Designing a minibinder for a bacterial OsmC family protein

Target, an OsmC family protein: MITTENVKNGVNVDQLMATIEAVQGNPELAKFKFRSKNNWIEGGNCVSSIKSFYGVGEEDTTRDKTFTLECDHPQVLLGKDKAPTPPEVILHALGSCLTGAMVYHAAAQGIDIDAAESSMEGDMDLQGFLGLKPEVRKGFNGITFKIKVKSEATDEQLEELAKYSPVFDMIVNPTPVQIVFER

Starting binder: ESIVFDFVREELGSEEAARRFMEDAERLAKELGFKNRNLLLLALSYLAIKIKRGEFTYEEAIEKLREFLQ

Structure prediction before any mutation:
Amino acid sequence: MITTENVKNGVNVDQLMATIEAVQGNPELAKFKFRSKNNWIEGGNCVSSIKSFYGVGEEDTTRDKTFTLECDHPQVLLGKDKAPTPPEVILHALGSCLTGAMVYHAAAQGIDIDAAESSMEGDMDLQGFLGLKPEVRKGFNGITFKIKVKSEATDEQLEELAKYSPVFDMIVNPTPVQIVFER
Amino acid sequence: ESIVFDFVREELGSEEAARRFMEDAERLAKELGFKNRNLLLLALSYLAIKIKRGEFTYEEAIEKLREFLQ
């Protein structure tokens, strides 16, 4: 009989705490490598395949299906609008990661999250991407995350929990990126 | 061997003890149809810590593993 009394916010707290203890005893279990393969189709249209990862001391063998994610450009940007733009997928990843970090850490602290709903905006001047003005940065000028949370916790507490997000960290701090051409 | 096996060997104090534990765990996982190797390895690491600390006997750890795998 599976008990649910230690499930909070959809998270098995007993398993989470056991995982934390295992990692404290063997930090190598926490060393992960995530991967994505990308194929260009045409214009702004690309499709990524995601399956393999390294973690818990070895290559994963639990995934039997490959995930796919598609990007494109809208027609105003000469695309076919088959899928969201790469910047929009970044907003999705950030919003999802902020929410997930908040929910998991709240569960670990015994805090209920009864509902959460959010929106994101990012402003961009495409003159940077288009190469028209060197002084115009190519990426978002800023991102705003608005979230409505039904919880006993204060907004300040919830923000601290959300900021455990690895995606938040990689956006607000410089992350090294290497581009290597293979011939 | 593997990172988890090396850790379990260190915690249980011998290669023989570690191989016994890993073999018993794999047998139990197969018996119960449990296929998620990531979670099995995390459980084994956790239980090896508990055995070393005297919080579980070996038999108690196997019982706990059975509960986890269901």
């Amino acid at each position: 009989m599976i008990t649910t009394e230690n499930v909070k916010n959809g998270v098995n707290v007993d398993q989470l705490m056991a995982t934390i203890e295992a990692v404290q005893g063997n930090p190598e279990l926490a060393k992960f490598k995530f991967r994505s393969k990308n194929n260009w189709i045409e214009g702004g249209n690309c499709v990524s395949s995601i399956k393999s990862f390294y973690g818990v001391g070895e290559e994963d063998t639990t995934r039997d299906k490959t995930f796919t994610l598609e990007c494109d450009h809208p027609q105003v940007l000469l695309g076919k609008d088959k899928a969201p733009t790469p910047p929009e997928v970044i907003l999705h990843a950030l919003g999802s990661c902020l929410t997930g970090a908040m929910v998991y850490h709240a569960a670990a602290q015994g805090i209920d999250i009864d509902a959460a709903e959010s929106s994101m905006e990012g402003d961009m001047d495409l003159q940077g991407f288009l190469g028209l003005k060197p002084e115009v940065r190519k990426g978002f000028n800023g991102i705003t995350f608005k979230i409505k949370v039904k919880s006993e916790a204060t907004d300040e507490q919830l923000e601290e929990l959300a900021k455990y997000s690895p995606v938040f960290d990689m956006i607000v701090n410089p992350t090294p990126v290497q581009i290597v051409f293979e011939r | 061997e593997s990172i988890v096996f090396d850790f379990v060997r260190e915690e249980l104090g011998s290669e023989e003890a570690a191989r016994r534990f890993m073999e018993d765990a794999e047998r139990l996982a197969k018996e119960l149809g449990f296929k998620n190797r990531n979670l099995l390895l995390l459980a084994l690491s956790y239980l090896a810590i508990k055995i070393k600390r005297g919080e579980f006997t070996y038999e108690e750890a196997i019982e706990k593993l059975r509960e986890f795998l269901q």

All structures and binding effects described here are predicted by computation, and none has been measured in a laboratory.

Step 1. What is the predicted verdict on I3R+F7Q? Much weaker binding than the starting design, which remains the reference. In the binder's first helix, I3 rests against target E28 and G57, and F7 against target G25 and N26. The mutant has no reliable docked position, suggesting that this patch needs at least one of these nonpolar side chains.

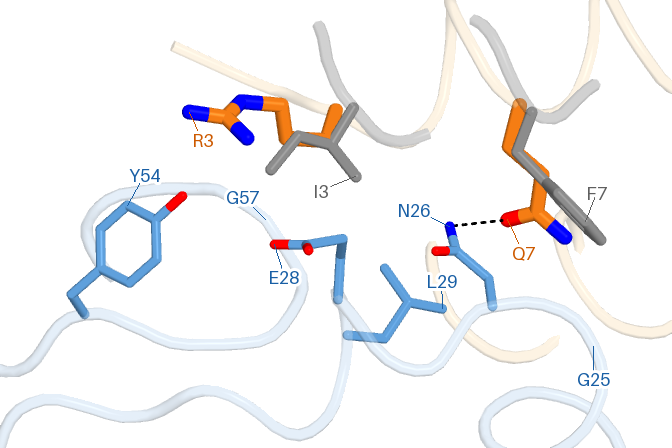
I3R+F7Q near target G25, N26, E28 and G57, with old side chains gray, new ones orange and target residues blue. Throughout, dashed lines are the polar contacts of just the one model drawn; some don't hold up in repeat predictions, and the text doesn't count them.

Step 2. Does predicted binding go down after N36F+L42I? No, it goes up, and this design becomes the reference. In a binder loop, N36 only grazes target T62, whereas the broad ring of F36 packs against it. In helix 3, I42 keeps leucine's contacts with target T19 and V56. The added loop packing may help, but either mutation could be responsible.

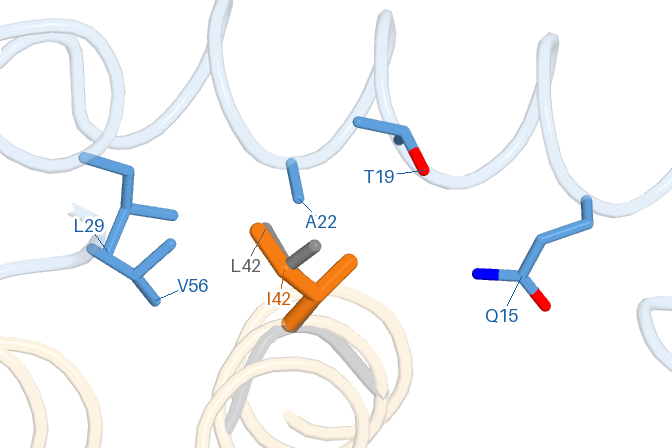
L42I near target T19, L29 and V56.

Step 3. True or false: I42L+Y46L changes predicted binding very little. False; it deteriorates sharply, and the reference stands. L42 keeps target V56 but loses T19, while L46, also in helix 3, still meets target A18 and E21. Binder L47 gains target I2, but binder L41 loses V56 and F68 loses Q15. These scattered changes suggest that the binder sits differently.

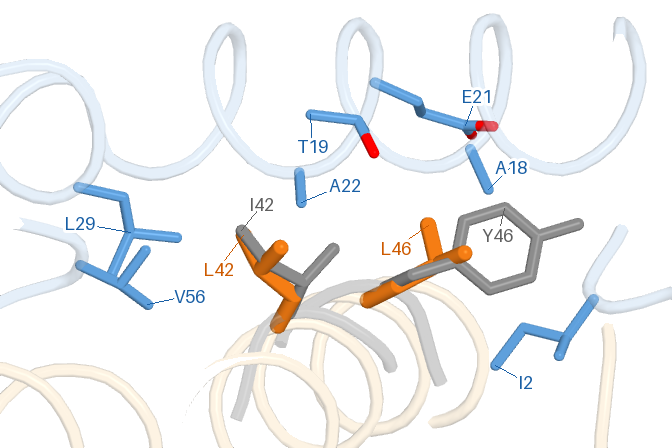
I42L+Y46L near target A18, T19, E21 and V56.

Step 4. How does K35N+L41F fare in the prediction? Binding is much weaker, so both are dropped. Loop position 35 only brushes target T62 with either residue. In helix 3, L41 spans target V56 and E58, but F41 keeps only E58. A rigid ring may fit this spot less well than leucine.

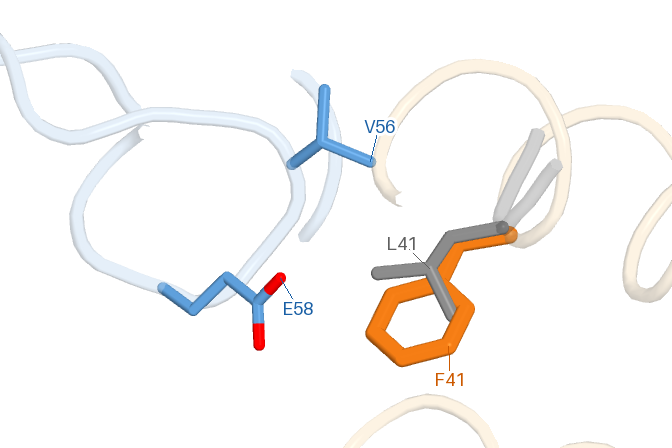
L41F near target V56 and E58.

Step 5. Is binding expected to fall with I3V+A43N+E67S? No, it rises, giving a new reference. Binder A43 has no lasting target contact, whereas the N43 amide hydrogen-bonds to target Q15. The shorter V3 keeps target G57 but releases E28, S67 gives up a faint contact with target M1, and binder F68 gains target A18. The hydrogen bond is a plausible contributor, though it is not tested alone.

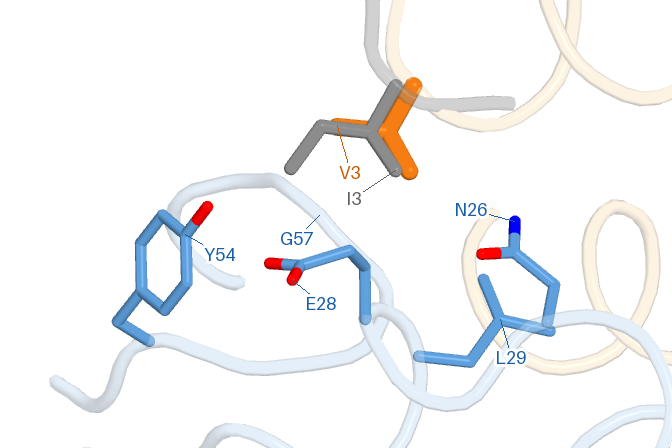
I3V near target E28 and G57.

Step 6. True or false: L41K+S45V leaves modelled binding about level. False; it falls steeply, and neither mutation is kept. K41 forms a salt bridge with target E58 but loses V56, while binder R37 loses its own bridge to E58. In helix 3, V45 packs against target A22 and L29, which serine hardly reaches, yet binder I42 loses L29 and V3 loses G57. The new contacts seem to come at the expense of established ones.

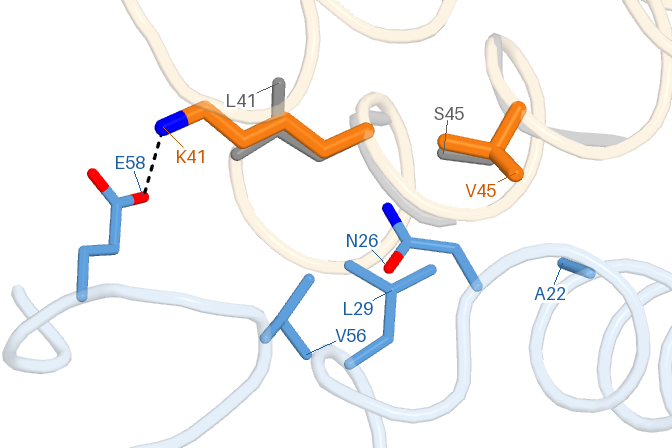
L41K+S45V near target A22, L29, V56 and E58.

Step 7. What is the computed verdict on R37F+F68Y? Much weaker binding, leaving the reference unchanged. F37 still lies against target E58 but cannot make arginine's salt bridge. In binder helix 4, Y68 largely loses the packing of F68 on target Q15 and A18, perhaps because its hydroxyl is hard to accommodate. Either loss could matter.

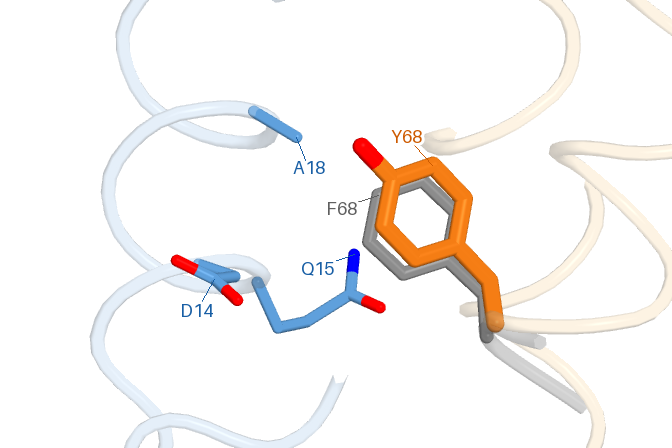
F68Y near target D14, Q15 and A18.

Step 8. Does I42L+S45W lower predicted binding? Yes, greatly, and the pair is discarded. In the reference, I42 nestles among target T19, L29 and V56, and the small S45 just reaches A22 and L29. The mutant cannot be placed with confidence. Tryptophan may be too bulky here, although the leucine could contribute too.

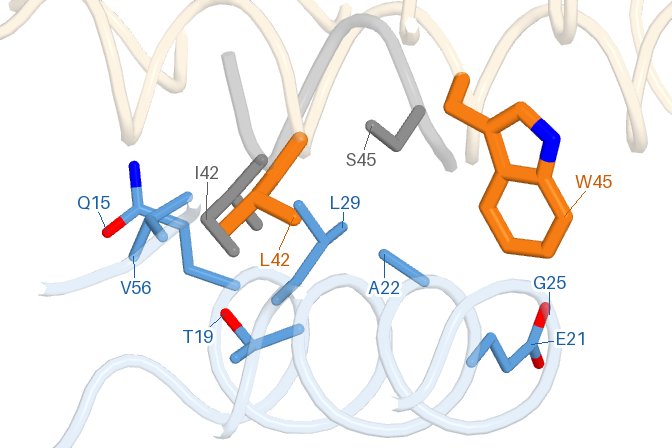
I42L+S45W near target T19, A22, L29 and V56.

Step 9. True or false: F36A+L41I+Q70I makes little difference to computed binding. False; it drops a long way, and the reference holds. A36 is too short to keep the ring's packing on target T62. I41 retains target V56 but loses E58, and binder V3 loses G57. At the binder's end, I70 loses a faint contact with target I2. Reduced packing at several places probably explains the drop.

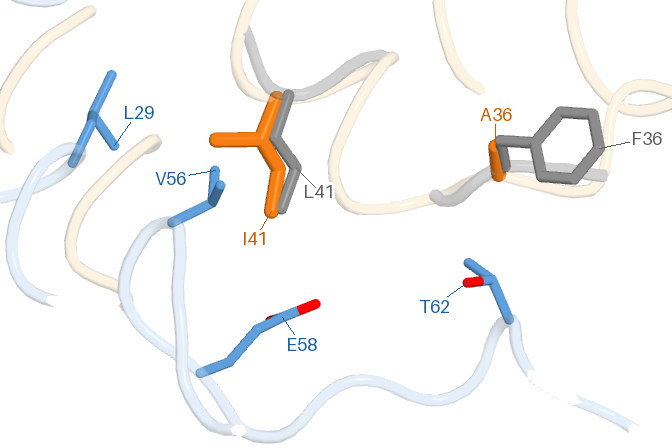
L41I+F36A near target V56, E58 and T62.

Step 10. What does the prediction say about D6K+K35R+L44I? Binding is stronger, and all three enter the reference. Binder K35 merely skims target T62, whereas R35, with its long reach and broad charged tip, forms a salt bridge with target D64. Positions 6 and 44 have no persistent target contact before or after. The bridge is the visible gain, but indirect effects of the other two remain possible.

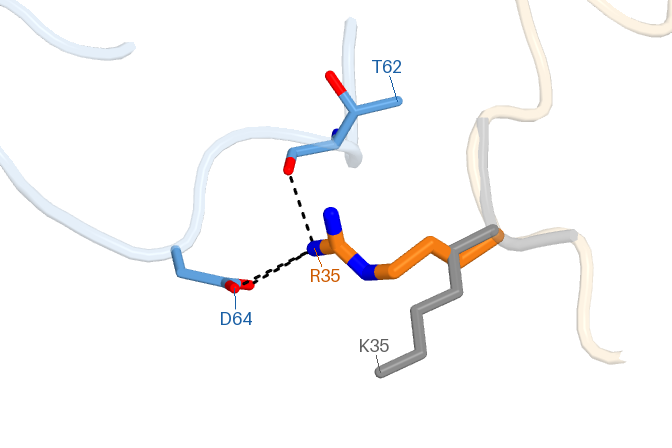
K35R near target T62 and D64.

Step 11. Does modelled binding decline with S2N+L41W+S67E? Yes, it declines, so the reference stays. W41 keeps target V56 and exchanges packing on E58 for a hydrogen bond. Binder N2 just brushes E58, and position 67 remains out of steady contact. The hydrogen bond may not make up for leucine's fit.

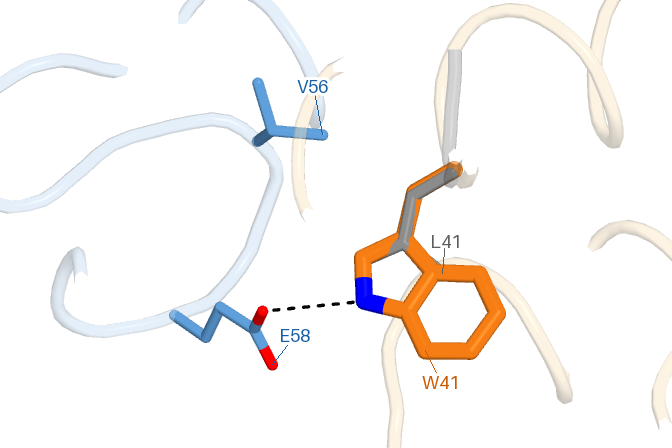
L41W near target V56 and E58.

Step 12. True or false: F7E+N43T has little effect on predicted binding. False; it weakens greatly, and both are set aside. Binder E7 packs on and hydrogen-bonds to target N26 but loses G25, while T43 preserves the hydrogen bond to target Q15. Suspicion falls mainly on position 7, where a charged group replaces a ring suited to lying against glycine's exposed backbone.

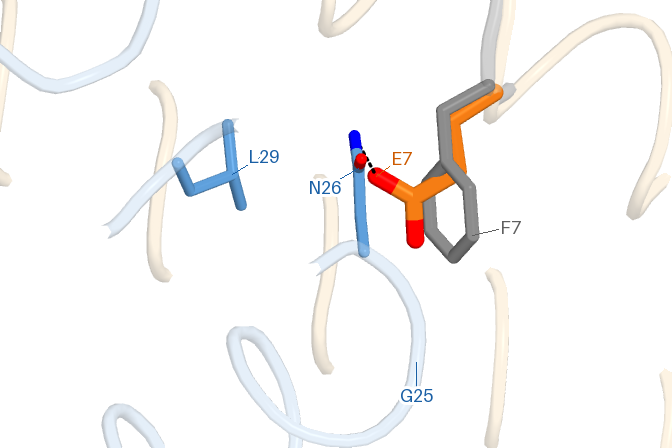
F7E near target G25 and N26.

Step 13. What is the predicted result of I42M+Y46F? Weaker binding, so neither is carried forward. The longer M42 adds target A22 and V23 to T19, L29 and V56. F46 lacks tyrosine's hydroxyl but still packs on target A18 and E21. The contacts do not explain the loss.

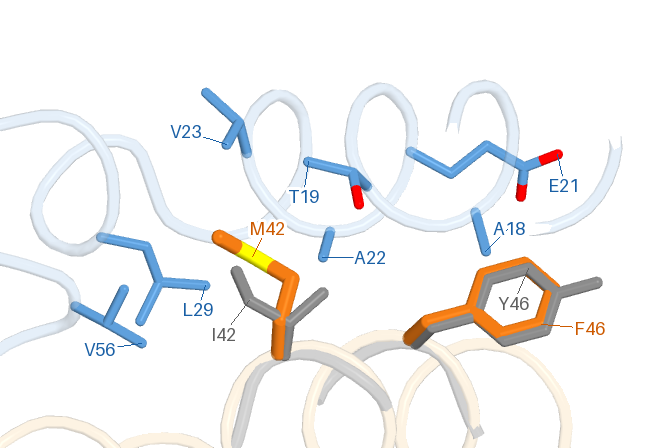
I42M+Y46F near target A18, T19, E21, A22, V23, L29 and V56.

Step 14. Is binding predicted to drop after F7Y+L41M+S45V? Yes, steeply, and the reference is retained. Y7 leaves target G25, keeps N26, and reaches L29 and E28, hydrogen-bonding to the E28 backbone. V45 packs on target A22, N26 and L29, but M41 loses E58 and scarcely meets V56. As in step 6, extra packing at 45 accompanies losses at 41, so their effects cannot be separated.

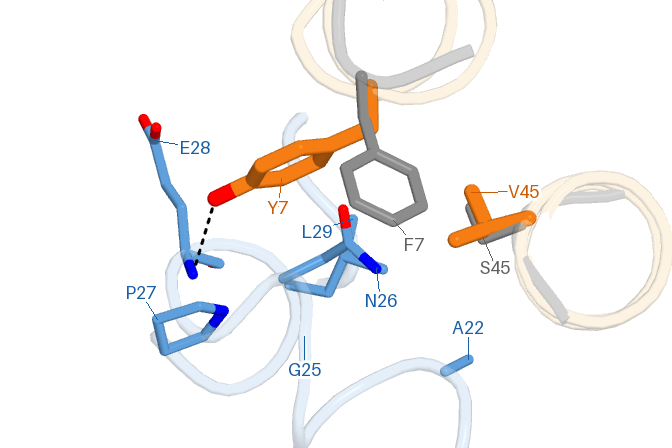
F7Y+S45V near target A22, G25, N26, E28 and L29.

Step 15. True or false: R35E+L41E+S45Q hardly alters computed binding. False; it is far weaker, and all three are dropped. No trustworthy pose emerges. Glutamates replace the binder residues that pair with target D64 and pack on V56 and E58, so repulsion between like charges is a likely cause. Q45 also adds bulk where serine sits near target A22 and L29.

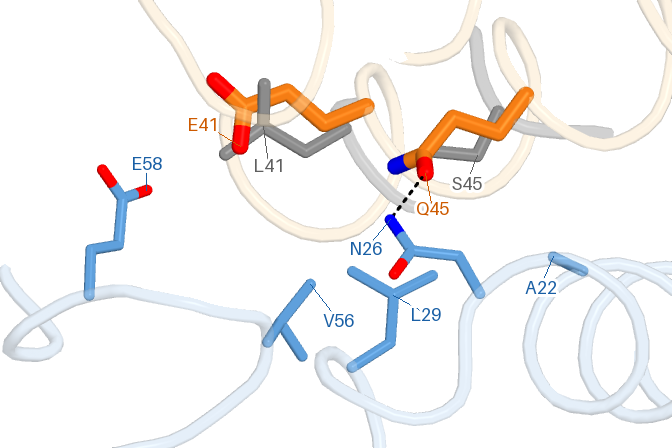
S45Q+L41E near target A22, L29, V56 and E58.

Step 16. How does F36H+L41V come out in the prediction? Binding is much weaker, and the reference stands. The smaller, more polar H36 ring makes only glancing contact with target T62. V41 keeps target V56 but loses E58, as isoleucine does in step 9, suggesting that branching next to the backbone suits this position poorly.

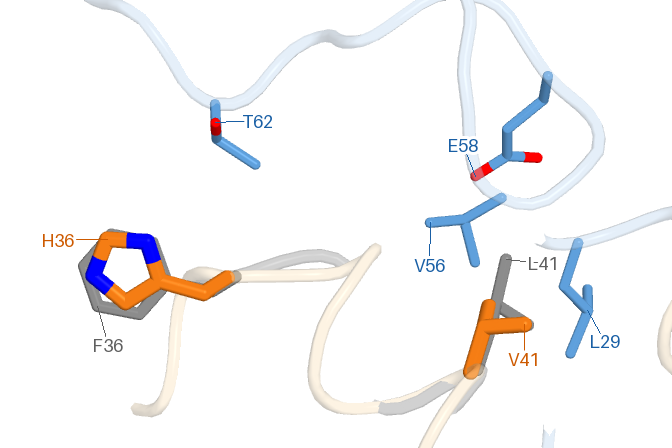
L41V+F36H near target V56, E58 and T62.

Step 17. Does I42K+I49V reduce expected binding? Yes, by a wide margin, so neither is kept. K42 hydrogen-bonds to target Q15 and T19 and packs on T19 and A22, but abandons the hydrophobic L29 and V56. Binder L39 and N43 both lose their contacts with Q15. In helix 3, V49 retains only a slight touch on target G25, losing those on E21 and A22. The lysine's polar bonds seem a poor trade for nonpolar packing.

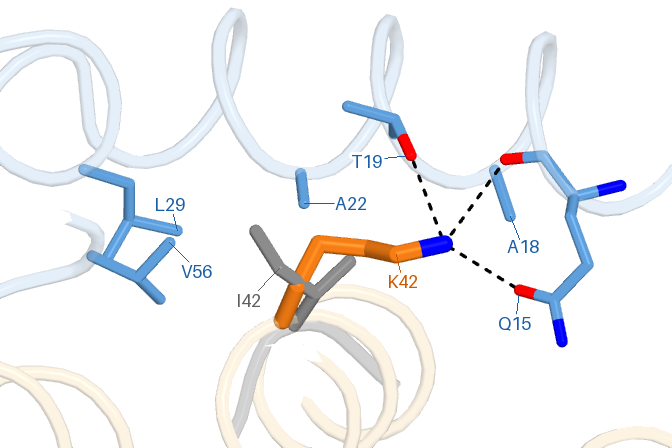
I42K near target Q15, T19, A22, L29 and V56.

Step 18. True or false: F7L+I42L+Q70W leaves predicted binding much the same. False; it falls sharply, and the reference is unchanged. L7 keeps target N26 but loses G25, and L42 keeps target L29 and V56 but loses T19. Position 70 makes no lasting contact with either residue. Leucine's shape appears to cover less of both patches.

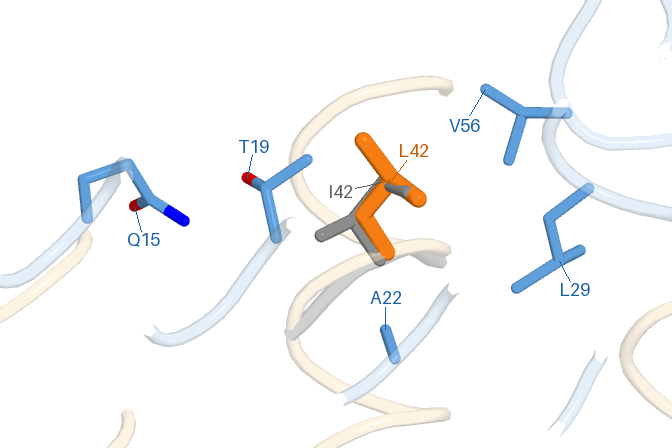
I42L near target T19, L29 and V56.

The best design is the reference from step 10, carrying I3V+D6K+K35R+N36F+L42I+A43N+L44I+E67S. Its interface is modelled with confidence, and it is predicted to bind far more strongly than the starting design.

Final binder: ESVVFKFVREELGSEEAARRFMEDAERLAKELGFRFRNLLLINISYLAIKIKRGEFTYEEAIEKLRSFLQ

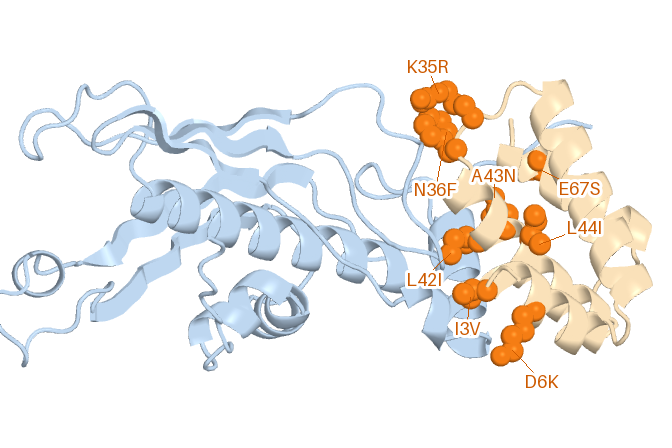
The final complex, with the target pale blue, the binder pale orange and side chains that differ from the start as orange spheres.

What does this target want from a binder? The predictions favor a nonpolar center on binder helix 3, with L41 spanning target V56 and E58, I42 among target T19, L29 and V56, and Y46 against target A18 and E21. Around it they favor phenylalanines: F7 on target G25 and N26, F36 on T62, and F68 on D14, Q15 and A18. Binder V3 and L39 add packing on target G57 and Q15, respectively.

The favored polar contacts pair positive binder residues with target acids: R35 with D64, R37 with E58, and K50 with E21. Binder amides supply hydrogen bonds, from N38 to target D60 and from N43 to target Q15.

The predictions argue against charge at binder positions 7, 41 and 42, against enlarging S45, and against trading established packing for a new hydrogen bond or salt bridge. Even conservative replacements of F7, L41 and I42 appear only in designs predicted to bind more weakly. Because every step combines mutations, these preferences are inferred from recurring patterns and contacts, and no single mutation's effect is isolated.